Researcher: The site features a tryptophan right by the target's N-terminus. The target is a heavy-metal-associated domain-containing protein from Arenibacter: MWAVAKIQHLKTDADRLKIIRNLNRILDIRVVDVDVLEGKLFFRYKNSFAFEQAKRELYRIGYPMITYTRSGEPNESTDQSYWT
The starting antibody Fv is: VH: EVQLVESGAEVKKPGASVKVSCKASGYGFTEYPIHWVRQAPGQRLEWMGWIAIPIDYPKYSQKFQDRVTITRDTSASTAYMELSSLRSEDTAIYYCARNLEDDWNSRRPFDHVPIAYWGQGTLVTVSS VL: QSALTQPASVSGSPGQSITISCTGTSSDVIRSNYVSWFQQHPGKAPKLMLYDVSKRPSGVSSRFSGSKSGNTASLTISGLQAEDEADYYCSSVTINSRWVFGGGTKLTVL

Predicted complex (target, then binder):
């Protein structure tokens, strides 16, 4: 399964490297691309549990998902769990 | 058998655009990205970009990012590469390609899975 | 200049072994074991010969072998044959998920 997410505070190469290092520790996650210019993360995940692990890790390290699109989903989703 | 069949050769004038198609068969089209690679006569291979087929998320080489658009039509199992503002140096063979089968258990990044399956190539000639 | 440097040409006689080098010219390339080699005959699409430095896809002769030392990957062809005459390209991936190819090496079999 594939996902593209807009990431808050992703502005520099240092932000990119921190995201890559921390997500690479998650067994069922594979980082594909981190685009600093658009503030976007492209990654693969094996199951919904792994997707939630990636979302929580990104929140923990200070780079929360704002919105995301997953394979098979026609519309972009907003992550409400971190905004309220 | 994995097959990538490209559209026929094209002759274009400078300033025009070209759109090359790549029809995939022998695998689940949405399971793998499609790459575009070109080769000018007597020149090296140049990677132009790719598209993650399950998501409409293209990635472009810096050299081509201002002029190339890579798209897909999942209902037709077809990827497209459009190159605009053509110049004589854009005369080349344009290949579509797919990655080798990946093994999730290897934990390797997908973008490190090698390119393995190639279309027959599409000659695009740009002349006045 | 390409980020991957190869010699422009190499030659050998039938039955000999030859080696083609591929050297990363920037810190962004060839830091890992993700090096591939392609063979291309005139008028044909490239064919994957090696990946992950030394792994052969199904159907590739064991005469083709690969190694890496530091920033340099090597393709070795043993028992050189006339049909080995082709262009050879190394390839790798940058840290920004972009693919790069070497300039190519023309192998001539004398």

Modeller: That is Trp2, on a strand. Binder residues carry HC (heavy chain) or LC (light chain), numbered sequentially along each chain; unlabelled residues are the target's. All structures and outcomes here are predictions, and experiments might disagree. The parent is the best design so far.

Researcher: The first round swaps HC Ile55 to Thr, HC Asp102 to Asn, HC Arg107 to Asp and HC Phe110 to His. Stronger, weaker or no change?

Modeller: Weaker, by prediction. In CDR-H2, HC Ile55 covers Trp2, Ala3, Val4 and Ser71; Thr keeps only Val4. The CDR-H3 swaps lose a salt bridge to Arg44, a hydrogen bond to Asn24 and packing on Trp2. The pose shifts, and no single swap can be blamed.

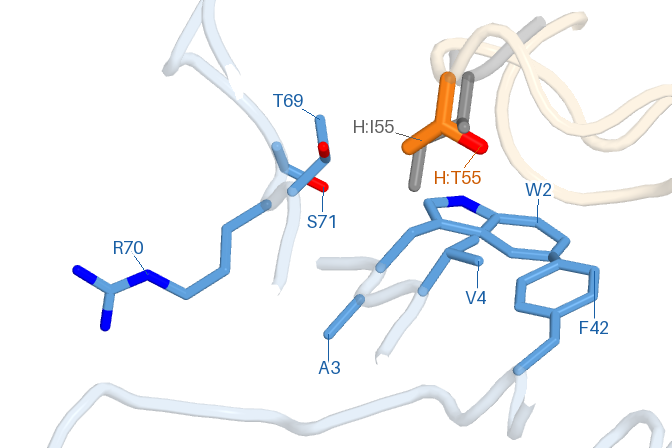
HC Ile55 to Thr near Trp2, Ala3 and Val4, with the old side chain gray, the new one orange and the target blue. Only one of the repeated predictions is pictured each time, with dashes for its possible hydrogen bonds; some don't hold up in repeat predictions, and the text doesn't count them.

Researcher: Does binding get better or worse with HC Tyr57 to Asn?

Modeller: Neither, the model suggests. This CDR-H2 ring lies against Val4 and Phe42, while Asn makes no lasting contact. The contacts don't explain why that costs so little.

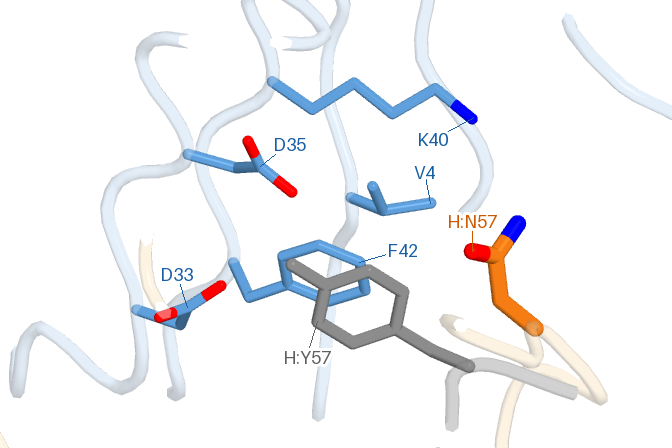
HC Tyr57 to Asn near Val4, Asp33 and Phe42.

Researcher: Does HC Ile55 to Asn strengthen the hold?

Modeller: No, predicted binding weakens. Asn only grazes Val4 and Thr69, and HC Ala52 loses Trp2. A polar amide probably suits this largely nonpolar patch poorly.

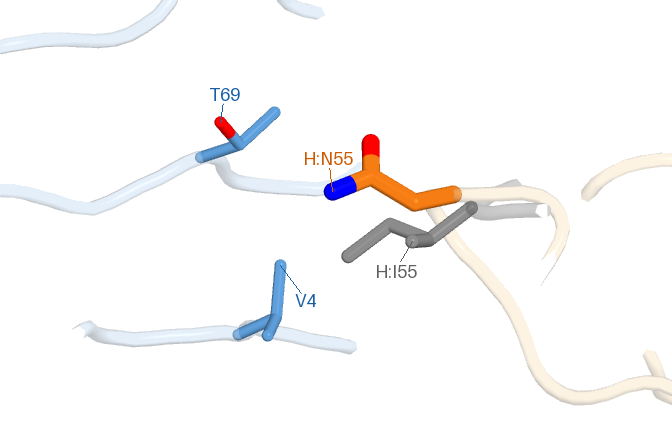
HC Ile55 to Asn near Val4 and Thr69, with the old binder overlaid on the new pose.

Researcher: Consider HC Tyr57 to Arg, HC Asp102 to Asn, LC Asn96 to Ile and LC Ser97 to Leu. Do they raise, lower or preserve binding?

Modeller: They lower it in the model. HC Arg57 pairs with Glu38 but sits near the positive Lys40, and HC Asn102 gives up the Arg44 salt bridge. In CDR-L3, LC Ile96 skims Arg16 and LC Leu97 rests against Asp33. The charge penalties may outweigh the gains.

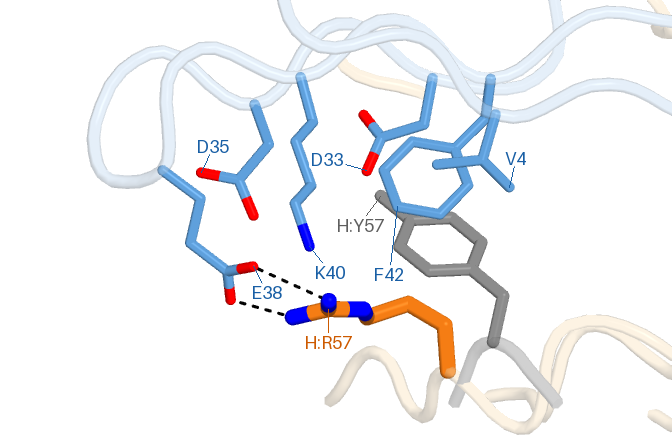
HC Tyr57 to Arg near Glu38, Lys40 and Phe42.

Researcher: HC Ile55 to Leu with HC Arg107 to Lys: keep or toss?

Modeller: Keep; predicted binding improves, making this the parent. Leu retains Ile's partners and adds Phe42 and Arg70. HC Lys107 hydrogen-bonds to the backbone of Ile26 as well as Asn24, though it remains near the positive Arg30. Elsewhere, LC Arg98 pairs with Asp35. Both swaps preserve the chemistry while changing shape, and either could be responsible.

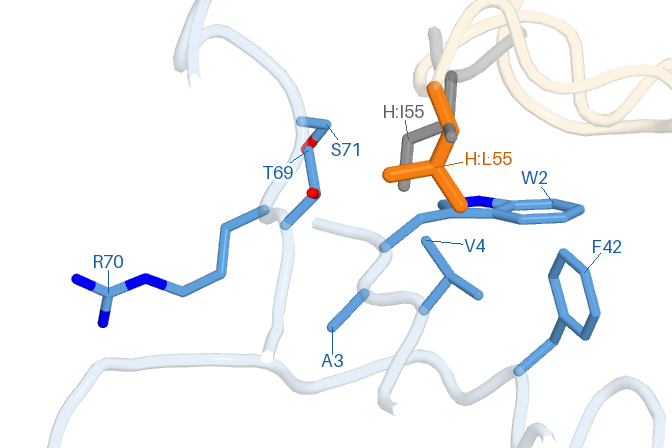
HC Ile55 to Leu near Trp2, Val4, Phe42 and Arg70.

Researcher: Do HC Leu55 to Lys and HC Lys107 to Pro give better affinity than the parent has?

Modeller: No, far poorer predicted affinity. The model cannot place the binder reliably, so the new contacts are unknown. Plausibly, charge is unwelcome beside Trp2 and Val4, and proline cannot donate the hydrogen bonds HC Lys107 offers.

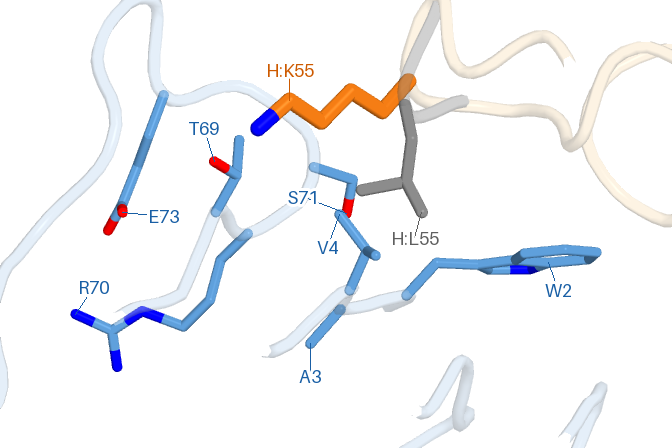
HC Leu55 to Lys near Trp2 and Val4, overlaid on the parent's pose.

Researcher: Next come HC Arg108 to Asn, HC Phe110 to Trp, LC Ile95 to Val and LC Ser97 to Tyr. Stronger, weaker or unchanged?

Modeller: Computed binding is weaker, and the pose moves. HC Trp110 reaches Ile20 but loses the backbone hydrogen bonds to Val31 and Val32. LC Tyr97 trades hydrogen bonds to Asp33 and Val34 for packing on Val32, and LC Val95 loses Asp13. HC residue 108 stays marginal. The added bulk may disturb the fit along this strand.

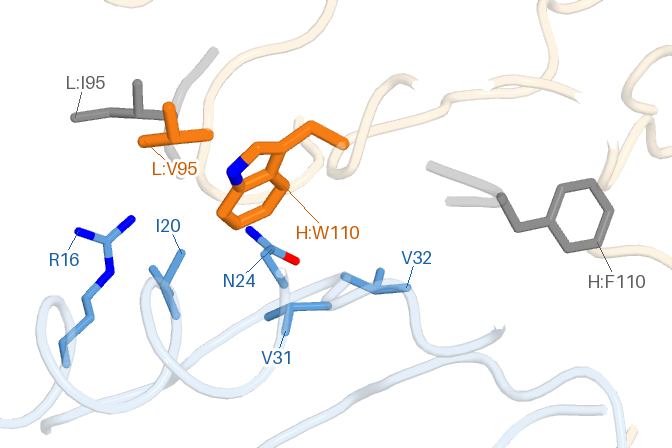
HC Phe110 to Trp and LC Ile95 to Val near Arg16, Ile20 and Val32, with the old binder overlaid on the new pose.

Researcher: Is LC Arg98 to Phe better or worse?

Modeller: Most likely neither, so the parent stays. This CDR-L3 residue exchanges its Asp35 salt bridge for packing on Leu37, perhaps an even trade.

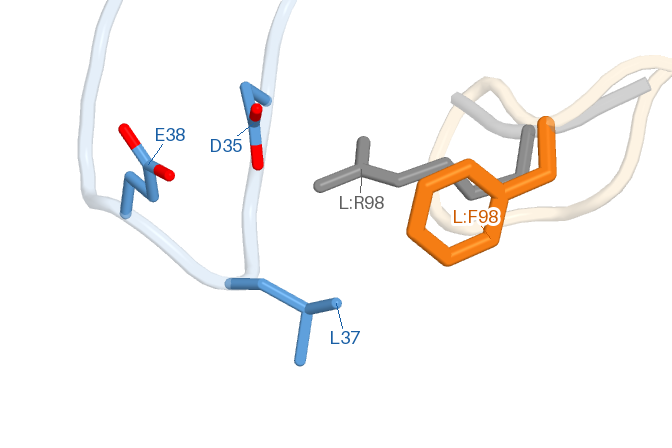
LC Arg98 to Phe near Asp35 and Leu37.

Researcher: Does HC Phe110 to Leu tighten binding?

Modeller: Yes, it is predicted to, and the swap carries forward. Leu keeps the packing and backbone hydrogen bond with Val32, though not the bond to Val31, while HC Trp104 gains one to Leu27's backbone. A smaller hydrophobic side chain may let CDR-H3 settle better.

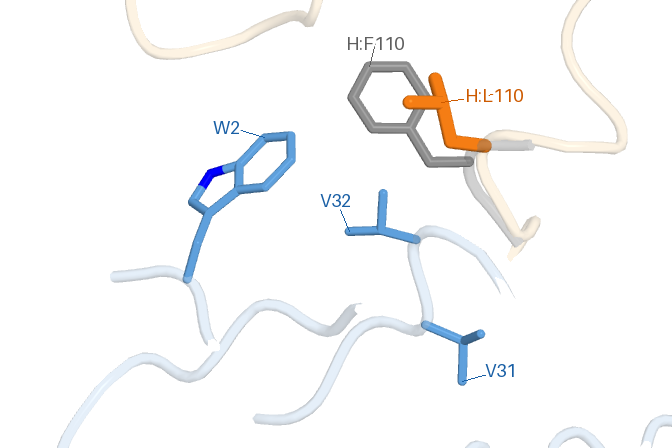
HC Phe110 to Leu near Trp2, Val31 and Val32.

Researcher: Consider HC Glu31 to Ala with HC Trp104 to Asp. What happens to binding?

Modeller: The prediction drops. HC residue 31, in CDR-H1, hardly meets the target either way. HC Trp104 spreads across Asp28 to Arg30 and Arg44 to Lys46, whereas Asp offers only a salt bridge to Arg30. That probably cannot replace the broad ring.

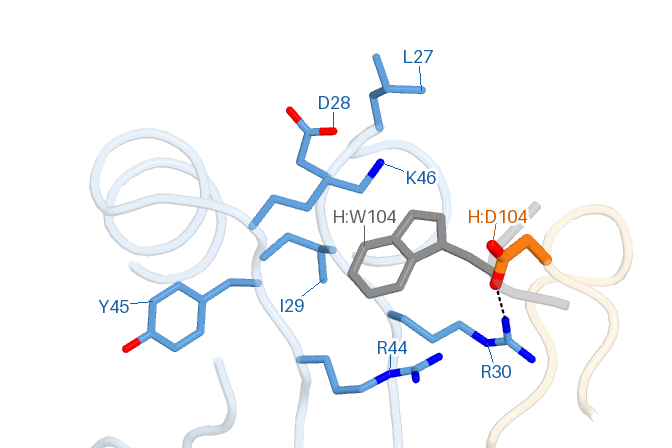
HC Trp104 to Asp near Asp28, Arg30, Arg44 and Lys46.

Researcher: HC Leu55 to Pro, HC Lys59 to Leu, LC Arg31 to Tyr and LC Ser97 to Thr: keep or toss?

Modeller: Toss; predicted binding is far worse, with no trustworthy placement. The swaps remove the leucine on Trp2, HC Lys59's salt bridges to Asp33 and Asp35, and LC Arg31's to Asp13. They also alter the serine that bonds to Asp33. Any of these could matter.

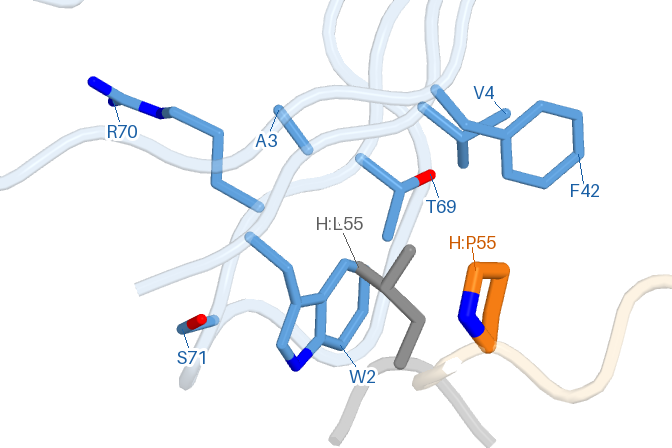
HC Leu55 to Pro near Trp2, Val4 and Phe42.

Researcher: Do HC Pro109 to Ser and LC Ser97 to Ile improve affinity?

Modeller: No, modelled affinity is much poorer. HC Pro109 sits against Ile20 and Val31, while Ser merely brushes Val31. LC Ile97 loses the hydrogen bonds to Asp33 and Val34. Proline may also brace CDR-H3, since HC Lys107 loses contacts with Asn24.

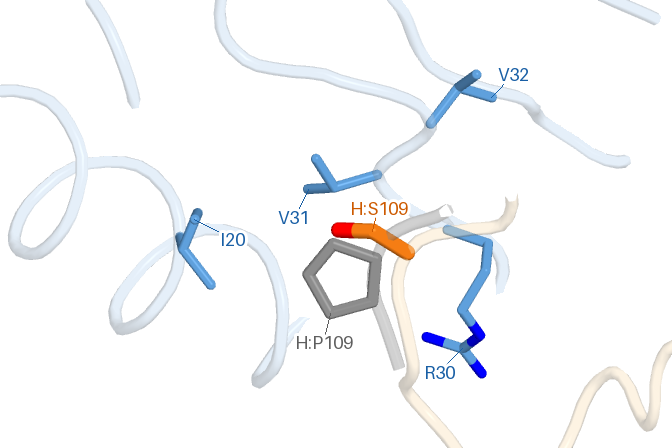
HC Pro109 to Ser near Ile20 and Val31.

Researcher: Where do HC Pro33 to Leu, HC Ala52 to Gly, HC Pro54 to Ala and HC Ser106 to Ile fall: stronger, weaker or unchanged?

Modeller: Much stronger in the prediction, so all are carried forward. HC Leu33 in CDR-H1 presses on Trp2, which proline only grazed. HC Gly52 withdraws from Trp2, while HC Ala54 stays on it. HC Ile106 gains a backbone hydrogen bond with Arg30, and HC Trp50 reaches Phe42. Trimming CDR-H2 may make room for closer packing, but no swap is isolated.

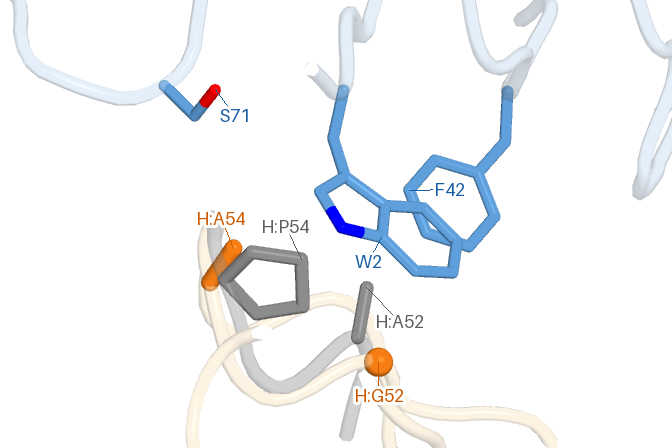
HC Pro54 to Ala and HC Ala52 to Gly near Trp2, Phe42 and Ser71.

Researcher: Is HC Leu55 to Glu better or worse?

Modeller: Far worse, the model predicts. Leu covers Trp2, Ala3, Val4, Thr69 and Ser71; Glu holds none of them. The pose shifts and HC Leu33 leaves Trp2. Burying a charge here is probably costly.

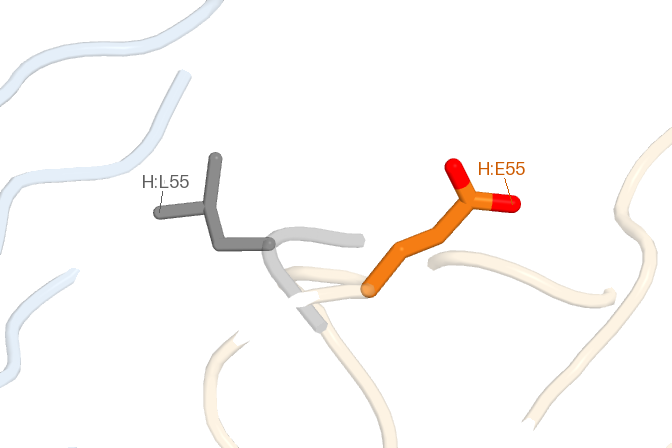
HC Leu55 to Glu, with the old binder overlaid on the new pose and no target residue close enough to draw.

Researcher: Do HC Trp50 to Glu and HC Ile106 to Leu strengthen the hold?

Modeller: No, expected binding falls sharply. The CDR-H2 tryptophan lies on Asp33 and Phe42; Glu engages neither and may be repelled by Asp33. HC Leu106 also loses the bond with Arg30.

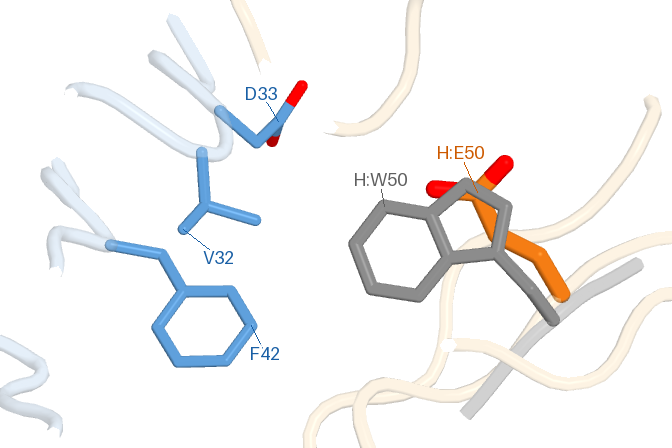
HC Trp50 to Glu near Val32, Asp33 and Phe42.

Researcher: Consider HC Trp50 to Leu alone. Does it raise, lower or preserve binding?

Modeller: It lowers predicted binding greatly. Leu also loses Asp33 and Phe42, so hydrophobicity alone seems insufficient. The position probably needs the large, flat ring.

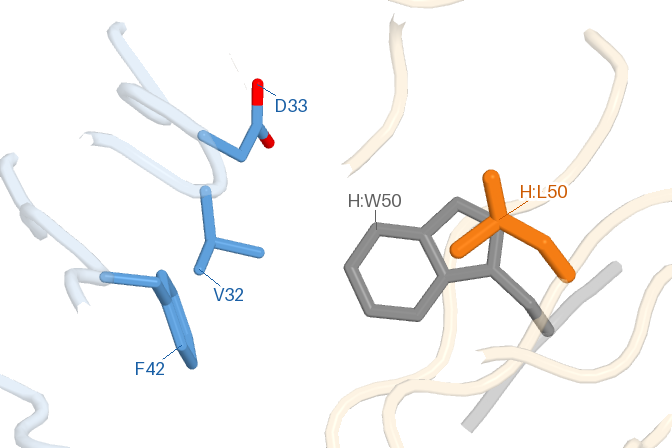
HC Trp50 to Leu near Val32, Asp33 and Phe42.

Researcher: Which design is best overall?

Modeller: The one with HC Leu33, Gly52, Ala54, Leu55, Ile106, Lys107 and Leu110. Its interface is confidently modelled, and it is predicted to bind far better than the start: VH: EVQLVESGAEVKKPGASVKVSCKASGYGFTEYLIHWVRQAPGQRLEWMGWIGIALDYPKYSQKFQDRVTITRDTSASTAYMELSSLRSEDTAIYYCARNLEDDWNIKRPLDHVPIAYWGQGTLVTVSS VL: QSALTQPASVSGSPGQSITISCTGTSSDVIRSNYVSWFQQHPGKAPKLMLYDVSKRPSGVSSRFSGSKSGNTASLTISGLQAEDEADYYCSSVTINSRWVFGGGTKLTVL

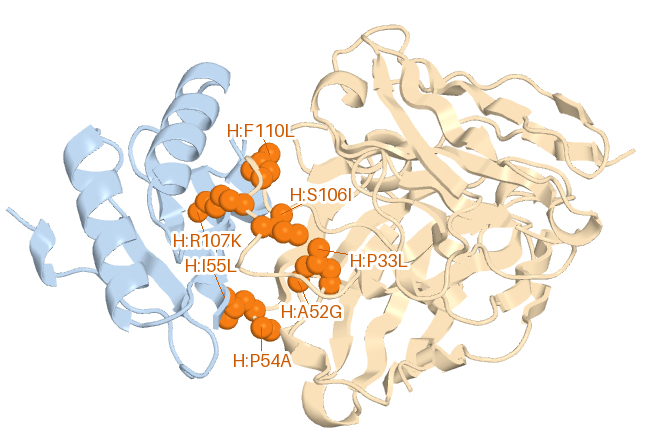
The final complex, with the target pale blue, the binder pale orange and the changed side chains as orange spheres.

Researcher: What does this target want from a binder?

Modeller: The predictions favor nonpolar cover around Trp2 and Val4 from HC Leu55, accompanied by HC Leu33 and small residues at HC 52 and 54. They favor broad rings at HC Trp50, over Phe42, and probably HC Trp104, between Arg30 and Arg44. Near Val31 and Val32, leucine beats phenylalanine at HC 110.

Evidence from combined swaps also supports keeping HC Pro109 and the polar partners: HC Lys59 and LC Ser97 for Asp33, HC Asp102 for Arg44, and HC Lys107 for the backbone around Asn24. HC 57 and LC 98 each tolerate the one swap tried alone. Avoid polar or charged side chains at HC 55, smaller replacements for either tryptophan, and bulk that displaces hydrogen bonds along the Val31 to Val34 stretch.